# A nanobody against the acidic loop of a rhodanese domain

The surface this nanobody covers is mostly a single loop on a rhodanese domain-containing protein from Bacteroidota. The loop is rich in aspartate and glutamate, with a proline and a phenylalanine among them and a tyrosine nearby.

The target sequence is: MNHNPSHHSNSPDITAAELHERLKAGEKLSIIDVREPIEFHTHNVGGENIPLGKLTQEPDELPFDEGEEIILICQAGLRSRTAQQILQQNGYTHTRNLKGGLLALRRLGG

The starting nanobody is: EVQLVESGGGVVQPGGSLRLSCVASRITVSLAIMAWYRQTPGNQRDWLATIRRRGIIRYADSVKGRFTVSRDNAKNTVYLQMNSLRPEDTALYYCRDLRGDYWGQGTLVTVSS

Residues are numbered sequentially along each chain, not by an antibody scheme. Every structure and every effect on binding here is a computational prediction, not a measurement. Each trial applies script-chosen edits to the best binder so far, called the incumbent, and is compared with it.

## The binder's loops from target Asp60 to Phe64

Is binding preserved in the p.Leu98Tyr variant? No, it is predicted to fall. In the starting design, Leu98 of CDR3 rests against the target's Glu61 and Pro63. With tyrosine there, no reliable binding pose emerges. A long, rigid ring may fit poorly where a compact aliphatic side chain sits.

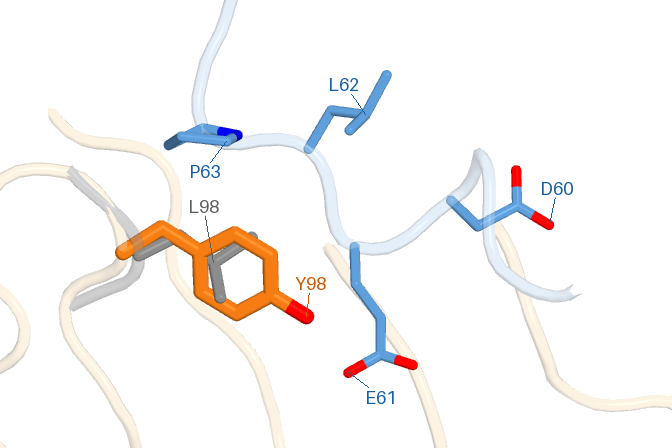
The p.Leu98Tyr edit, overlaid on the earlier pose by target Asp60, Glu61, Leu62 and Pro63, with the old side chain gray, the new one orange and target residues blue. Throughout, dashed lines are the polar contacts of just the one model drawn; the discussion ignores those that don't recur across predictions.

In which direction does p.Ile33His push binding? Downward, by prediction. Ile33 in CDR1 lies on the target's Pro63 and Phe64, a nonpolar patch amid the acids. The histidine variant cannot be placed with confidence, which suggests that in this setting a polar ring does not make up for the isoleucine's greasy contact.

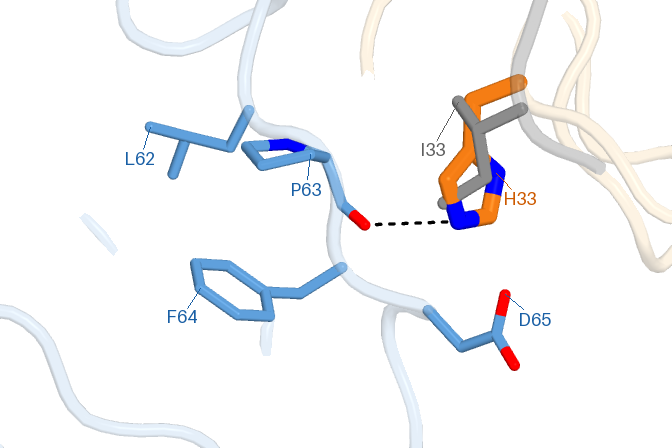
The p.Ile33His edit beside target Leu62, Pro63, Phe64 and Asp65.

Would swapping the incumbent for a variant with p.Ile56Val, p.Arg58Thr and p.Arg99Trp improve our hit? No, the prediction is a setback. In CDR2, Ile56 only grazes the target's Glu66, while Arg58 forms a salt bridge with its Asp60. Arg99 in CDR3 brushes target Pro63. The variant has no dependable pose. Removing two positive charges opposite an acidic loop is a plausible cause, though no single edit can be blamed.

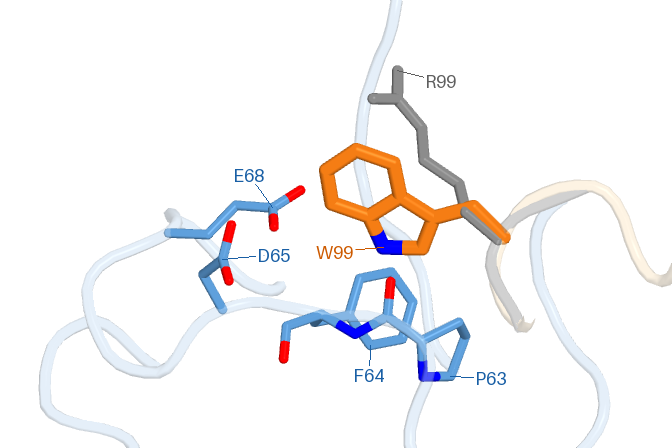
The p.Arg99Trp edit, overlaid on the earlier pose near target Pro63, Phe64, Asp65 and Glu68.

Is p.Arg58Trp a neutral change for binding? No, it is computed to be detrimental. The binder's Arg58 both leans on the target's Asp60 and pairs with its charge. Tryptophan offers a broad surface but cannot form a salt bridge, and the pose becomes uncertain. Bulk appears to be no substitute for charge here.

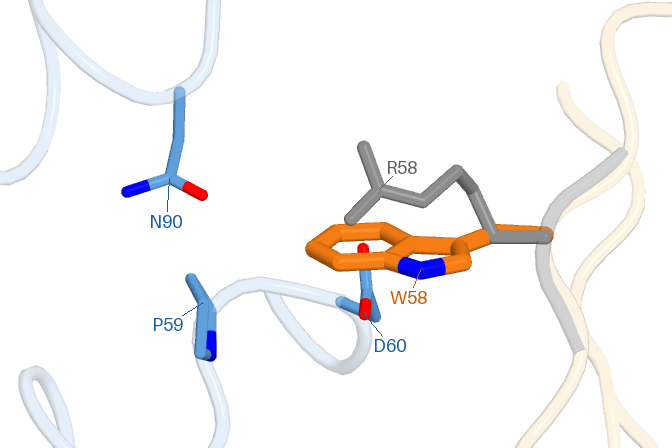
The p.Arg58Trp edit, overlaid on the earlier pose by target Pro59, Asp60 and Asn90.

Is the p.Arg96Val variant worth synthesizing if the goal is tighter binding? No, it is expected to bind worse. Arg96 in CDR3 makes only glancing contact with the target's Glu61, yet with valine no convincing complex forms. So slight a contact does not explain the loss, although longer-range attraction to the acidic loop may contribute.

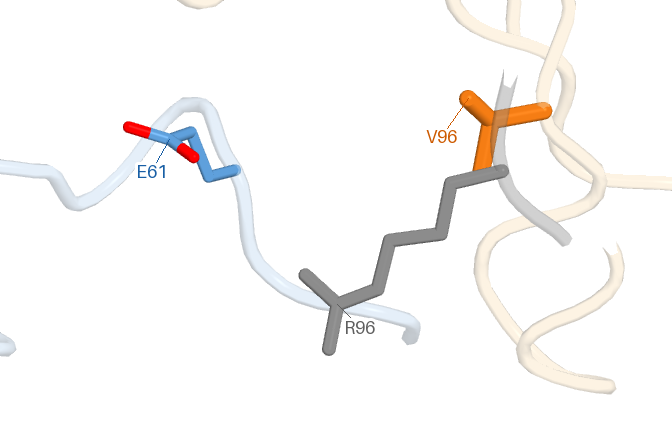
The p.Arg96Val edit opposite target Glu61.

## CDR1, CDR2 and the main chain around target Phe64

How do p.Ile33Phe, p.Thr50Ile and p.Arg53His together change binding? They erode it in the prediction. In the incumbent, Ile33 covers the target's Pro63 and Phe64, Thr50 in CDR2 hydrogen-bonds to the backbone of its Asp60, and Arg53 in CDR2 forms a salt bridge with its Asp65. The edits enlarge the first side chain, remove the hydroxyl from the second and take most of the charge from the third. The complex is left unresolved, and their effects cannot be separated.

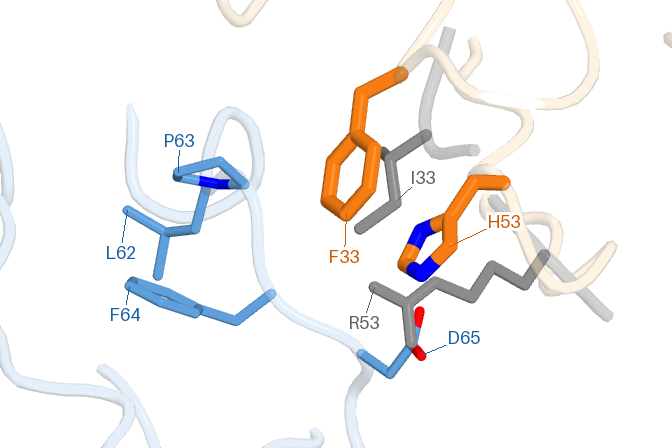
The p.Ile33Phe and p.Arg53His edits near target Leu62, Pro63, Phe64 and Asp65.

Is binding preserved with p.Ile33His, p.Arg52Lys and p.Arg53His? It is predicted to be preserved and improved, and this variant becomes the incumbent. His33 keeps isoleucine's contact with the target's Pro63 and Phe64, extends it to Asp65 and hydrogen-bonds to the Pro63 backbone.

In CDR2, Arg52 engages the target's Glu66, Tyr92 and the backbone of Asp60, Leu62 and Phe64, whereas Lys52 keeps only the hydrogen bonds to Phe64 and Tyr92. His53 exchanges a salt bridge to target Asp65 for a hydrogen bond, and the binder's Arg54 now settles on that aspartate too. The binder's Arg96 comes near the target's Lys54, a like charge. Since His33 alone is unfavorable in the starting design, its value seems to depend on its companions, and the credit belongs to the set.

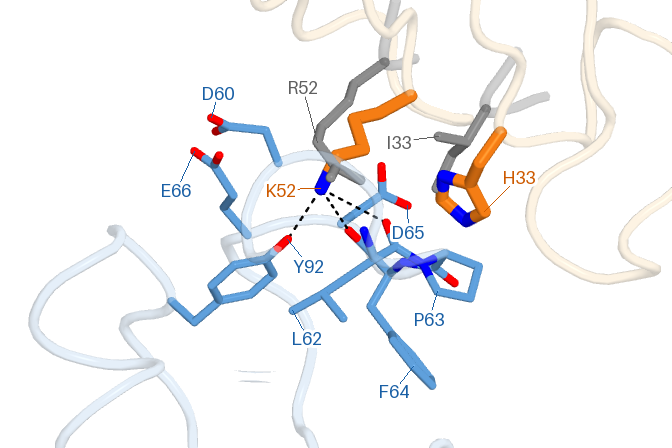
The p.Arg52Lys and p.Ile33His edits among target Asp60, Leu62, Pro63, Phe64, Asp65, Glu66 and Tyr92.

Which way do p.Arg54Lys, p.Arg96Tyr and p.Arg99Gln push binding? Steeply downward, as modelled. In the new incumbent, Arg54 lies against the target's Asp65 and Arg96 pairs with its Glu61. Arg99 forms a salt bridge with target Glu48 and a hydrogen bond to the Pro63 backbone. The variant finds no trustworthy pose. Tyrosine and glutamine cannot maintain the two CDR3 salt bridges, a likely cost, though the lysine may also matter.

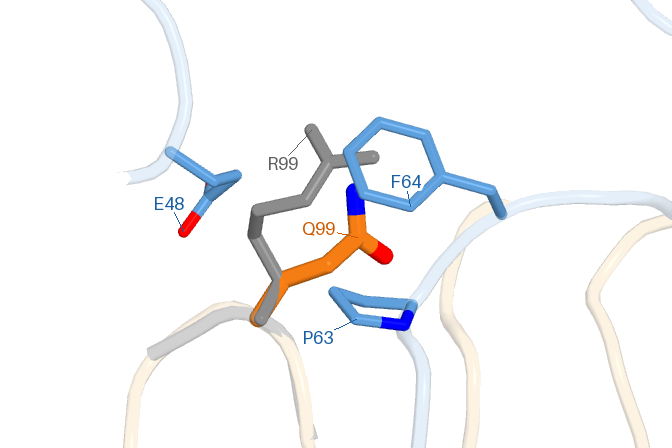
The p.Arg99Gln edit, overlaid on the earlier pose by target Glu48, Pro63 and Phe64.

Would replacing the incumbent with the p.Lys52Tyr variant improve our hit? No, it is a large predicted setback. The binder's Lys52 hydrogen-bonds to the target's Phe64 backbone and to Tyr92. With tyrosine, the binder's placement is in doubt. A stiff ring probably cannot reach both partners as a slender, flexible amine does.

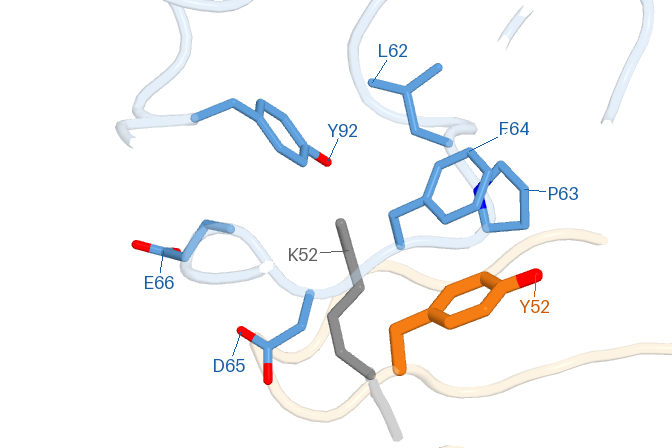
The p.Lys52Tyr edit facing target Leu62 through Glu66 and Tyr92.

Is the combination of p.Lys52Ser, p.Arg54Ala and p.Leu98Phe neutral for binding? No, it is computed to be highly detrimental, and no firm pose remains. Serine is probably too short for Lys52's bonds to target Phe64 and Tyr92, and alanine has little of Arg54's surface to lay on target Asp65. Phenylalanine again puts a ring where Leu98 meets target Glu61 and Pro63. Any of the three could be responsible.

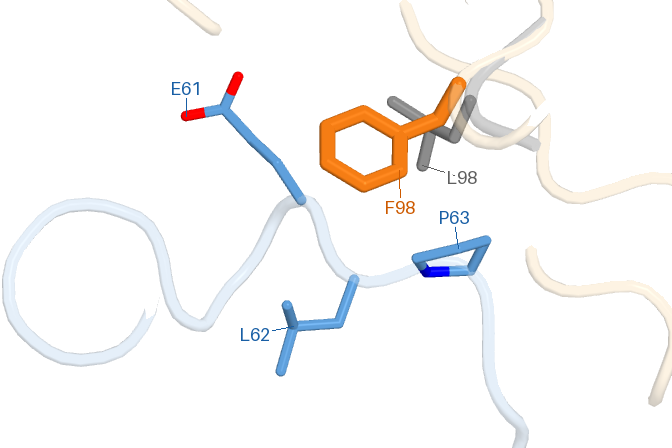
The p.Leu98Phe edit, overlaid on the earlier pose by target Glu61, Leu62 and Pro63.

Is a variant with p.Lys52Met, p.Arg54Asn and p.Arg58Tyr worth making for tighter binding? No, it is expected to bind far worse. Methionine has roughly lysine's length but cannot donate its hydrogen bonds. Asparagine shortens the side chain lying on target Asp65, and tyrosine cannot keep the salt bridge that Arg58 makes with target Glu66 in this incumbent. The variant cannot be docked reliably, plausibly because CDR2 loses three positive charges at once.

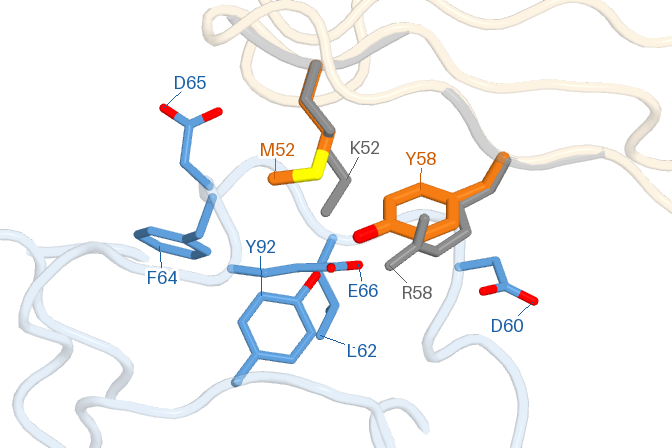
The p.Lys52Met and p.Arg58Tyr edits, overlaid on the earlier pose by target Asp60, Leu62, Phe64, Asp65, Glu66 and Tyr92.

## Target Asp65, Glu66 and their neighbors

What does p.Arg54His do to binding? It erodes it, by prediction. Like arginine, the binder's His54 lies on the target's Asp65 and hydrogen-bonds to it through the backbone, and it even adds another hydrogen bond. The contacts therefore do not explain the decline. Histidine is mostly uncharged at neutral pH, so weaker attraction to the loop is one possibility.

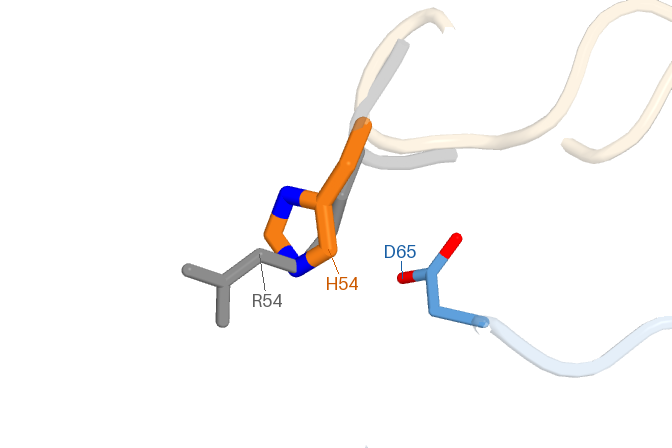
The p.Arg54His edit next to target Asp65.

Is binding preserved in the p.His33Val variant? No, the prediction is a sharp reduction. The binder's His33 spans the target's Pro63, Phe64 and Asp65 and bonds to the Pro63 backbone. Valine has less reach and no polar group, and it yields no credible pose. With the present CDR2, histidine appears to matter, even though it is a liability in the starting design.

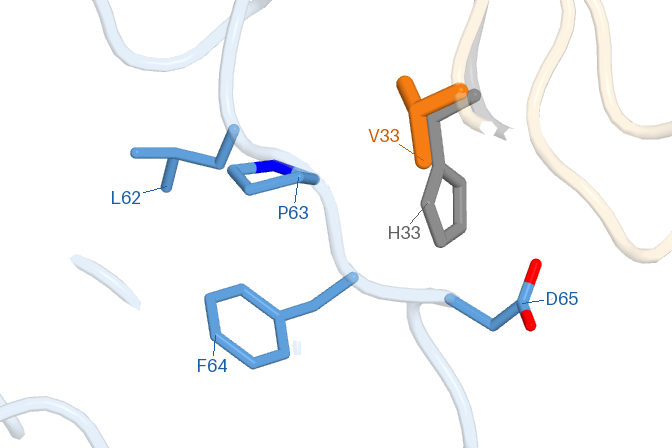
The p.His33Val edit, overlaid on the earlier pose by target Leu62, Pro63, Phe64 and Asp65.

In which direction does p.Ile56Ser push binding? Strongly upward in the prediction, so this variant takes over as the incumbent. Ile56 scarcely meets the target's Glu66, whereas Ser56 hydrogen-bonds to it. The binder's Lys52 now also rests on Glu66, and its Arg58 on target Asp60 and Tyr92. A small hydroxyl suits a carboxylate better than a hydrocarbon does, and the reduced bulk may let these neighbors settle closer.

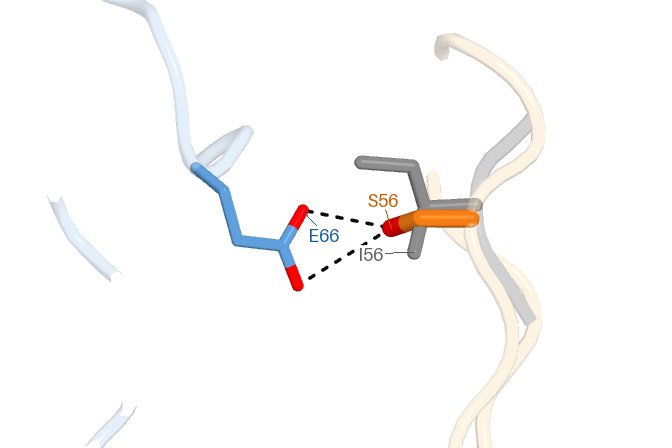
The p.Ile56Ser edit next to target Glu66.

Would exchanging the incumbent for the p.Arg58Lys variant improve our hit? No, it is a predicted setback. The binder's Arg58 now bridges the target's Asp60 and Glu66, lies against Tyr92 and hydrogen-bonds to the Asn90 backbone. Lys58 retains only the Asp60 contacts, and a new salt bridge from the binder's Lys52 to Glu66 does not compensate. Charge alone seems insufficient, as arginine's broad guanidinium group can serve several partners at once.

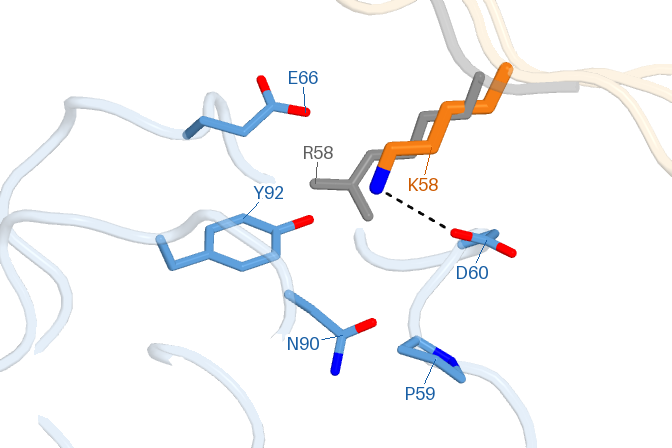
The p.Arg58Lys edit among target Pro59, Asp60, Glu66, Asn90 and Tyr92.

Is p.Arg96Ile neutral as far as binding goes? No, it is modelled as detrimental. The binder's Arg96 forms a salt bridge with the target's Glu61, while Ile96 makes no consistent contact with the target. Together with the valine result, this suggests that the position needs a long, positive side chain.

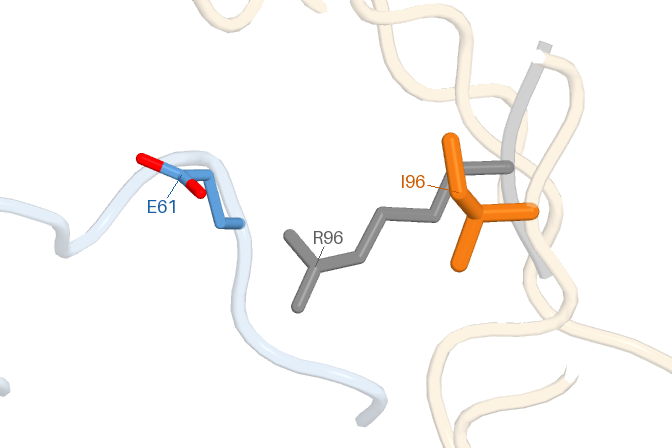
The p.Arg96Ile edit opposite target Glu61.

Is the p.Lys52Arg variant worth synthesizing for tighter binding? No, it is expected to bind much worse. The binder's Lys52 hydrogen-bonds to target Tyr92 and the backbone of Leu62 and Phe64. Arginine keeps these bonds, adds the backbone of Pro59 and Asp60, and forms a salt bridge with Glu66. However, the binder's Arg58 loses its packing on Tyr92. The larger head group may crowd that neighbor, but the contacts alone do not account for so large a drop.

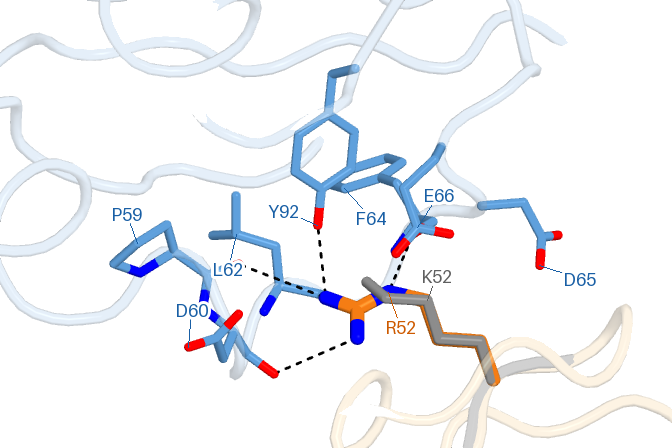
The p.Lys52Arg edit among target Pro59, Asp60, Leu62, Phe64, Asp65, Glu66 and Tyr92.

How do p.Lys52Arg, p.Ser56Ala and p.Arg58Met together change binding? They erode it severely in the prediction, leaving no well-defined complex. Arginine at binder position 52 is already costly alone. In addition, alanine lacks the hydroxyl that bonds to target Glu66, and methionine cannot form Arg58's salt bridges to target Asp60 and Glu66. How much each adds is unknown.

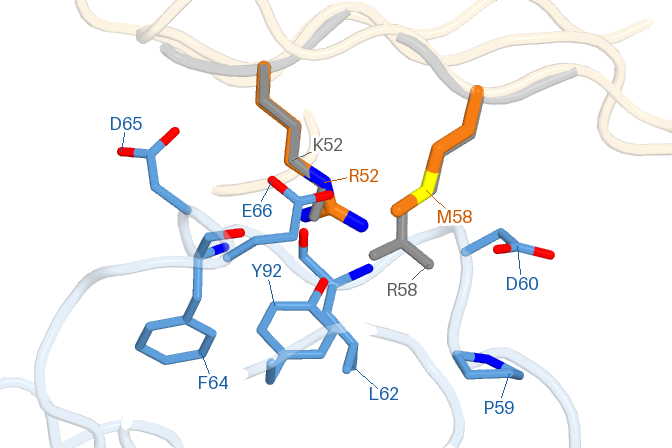
The p.Lys52Arg and p.Arg58Met edits, overlaid on the earlier pose by target Pro59, Asp60, Leu62, Phe64, Asp65, Glu66 and Tyr92.

Is binding preserved in the p.Ser56Thr variant? No, it is predicted to weaken. Thr56 keeps the hydrogen bond to the target's Glu66 and also presses against that residue. The binder's Lys52 gains a salt bridge with Glu66 but loses its bond to the target's Leu62 backbone. The extra methyl group may disturb the local fit, consistent with branched isoleucine also faring worse than serine.

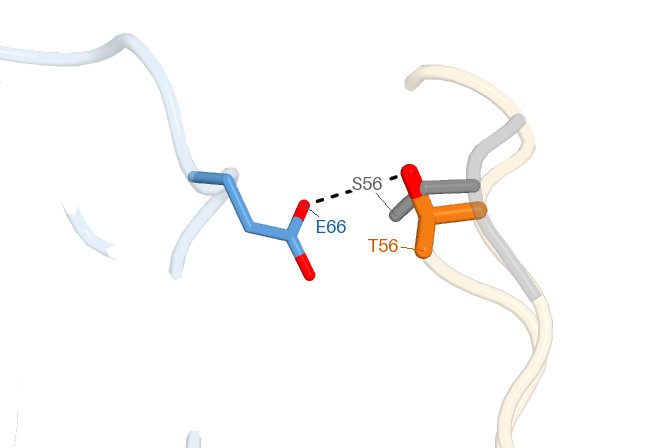
The p.Ser56Thr edit next to target Glu66.

## What this target wants from a binder

The best design carries p.Ile33His, p.Arg52Lys, p.Arg53His and p.Ile56Ser. It has a confidently modelled interface and is predicted to bind far better than the starting nanobody.

Its sequence is: EVQLVESGGGVVQPGGSLRLSCVASRITVSLAHMAWYRQTPGNQRDWLATIKHRGSIRYADSVKGRFTVSRDNAKNTVYLQMNSLRPEDTALYYCRDLRGDYWGQGTLVTVSS

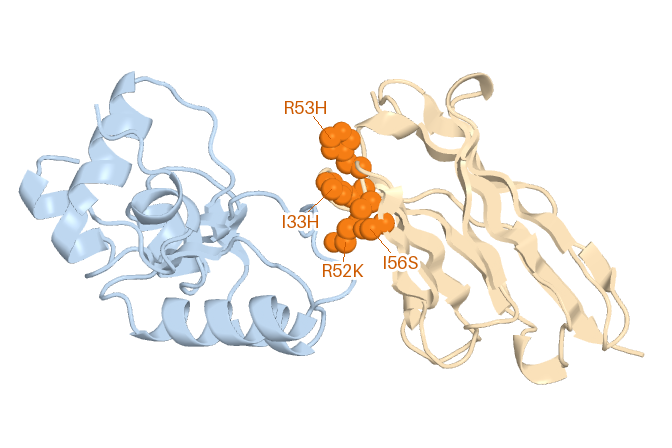
The whole final complex, with the target pale blue, the binder pale orange and side chains that differ from the start as orange spheres.

The predictions favor a binder that meets the target's acids with well-placed positive charges. Arg58 spans target Asp60 and Glu66, Arg96 pairs with Glu61, and Arg54 lies on Asp65. Arg99 pairs with target Glu48, although it is never edited alone.

They also favor hydrogen bonds to the loop's exposed backbone, from the binder's Lys52 and Thr50, and from His33 when it accompanies Lys52 and His53. Position 56 does best with a small, unbranched hydroxyl for target Glu66, and position 98 with leucine against Glu61 and Pro63. The framework's Tyr37 and Trp47 cover the target's Asp60–Glu61 end of the loop and remain untested.

The predictions argue against removing the charge at binder positions 54, 58 or 96, and against aromatic rings at 52, 58 or 98. Even conservative swaps are unfavorable in the final design, which prefers lysine at 52, serine at 56 and arginine at 58. On this surface, an added contact helps little unless the neighboring side chains keep their fit.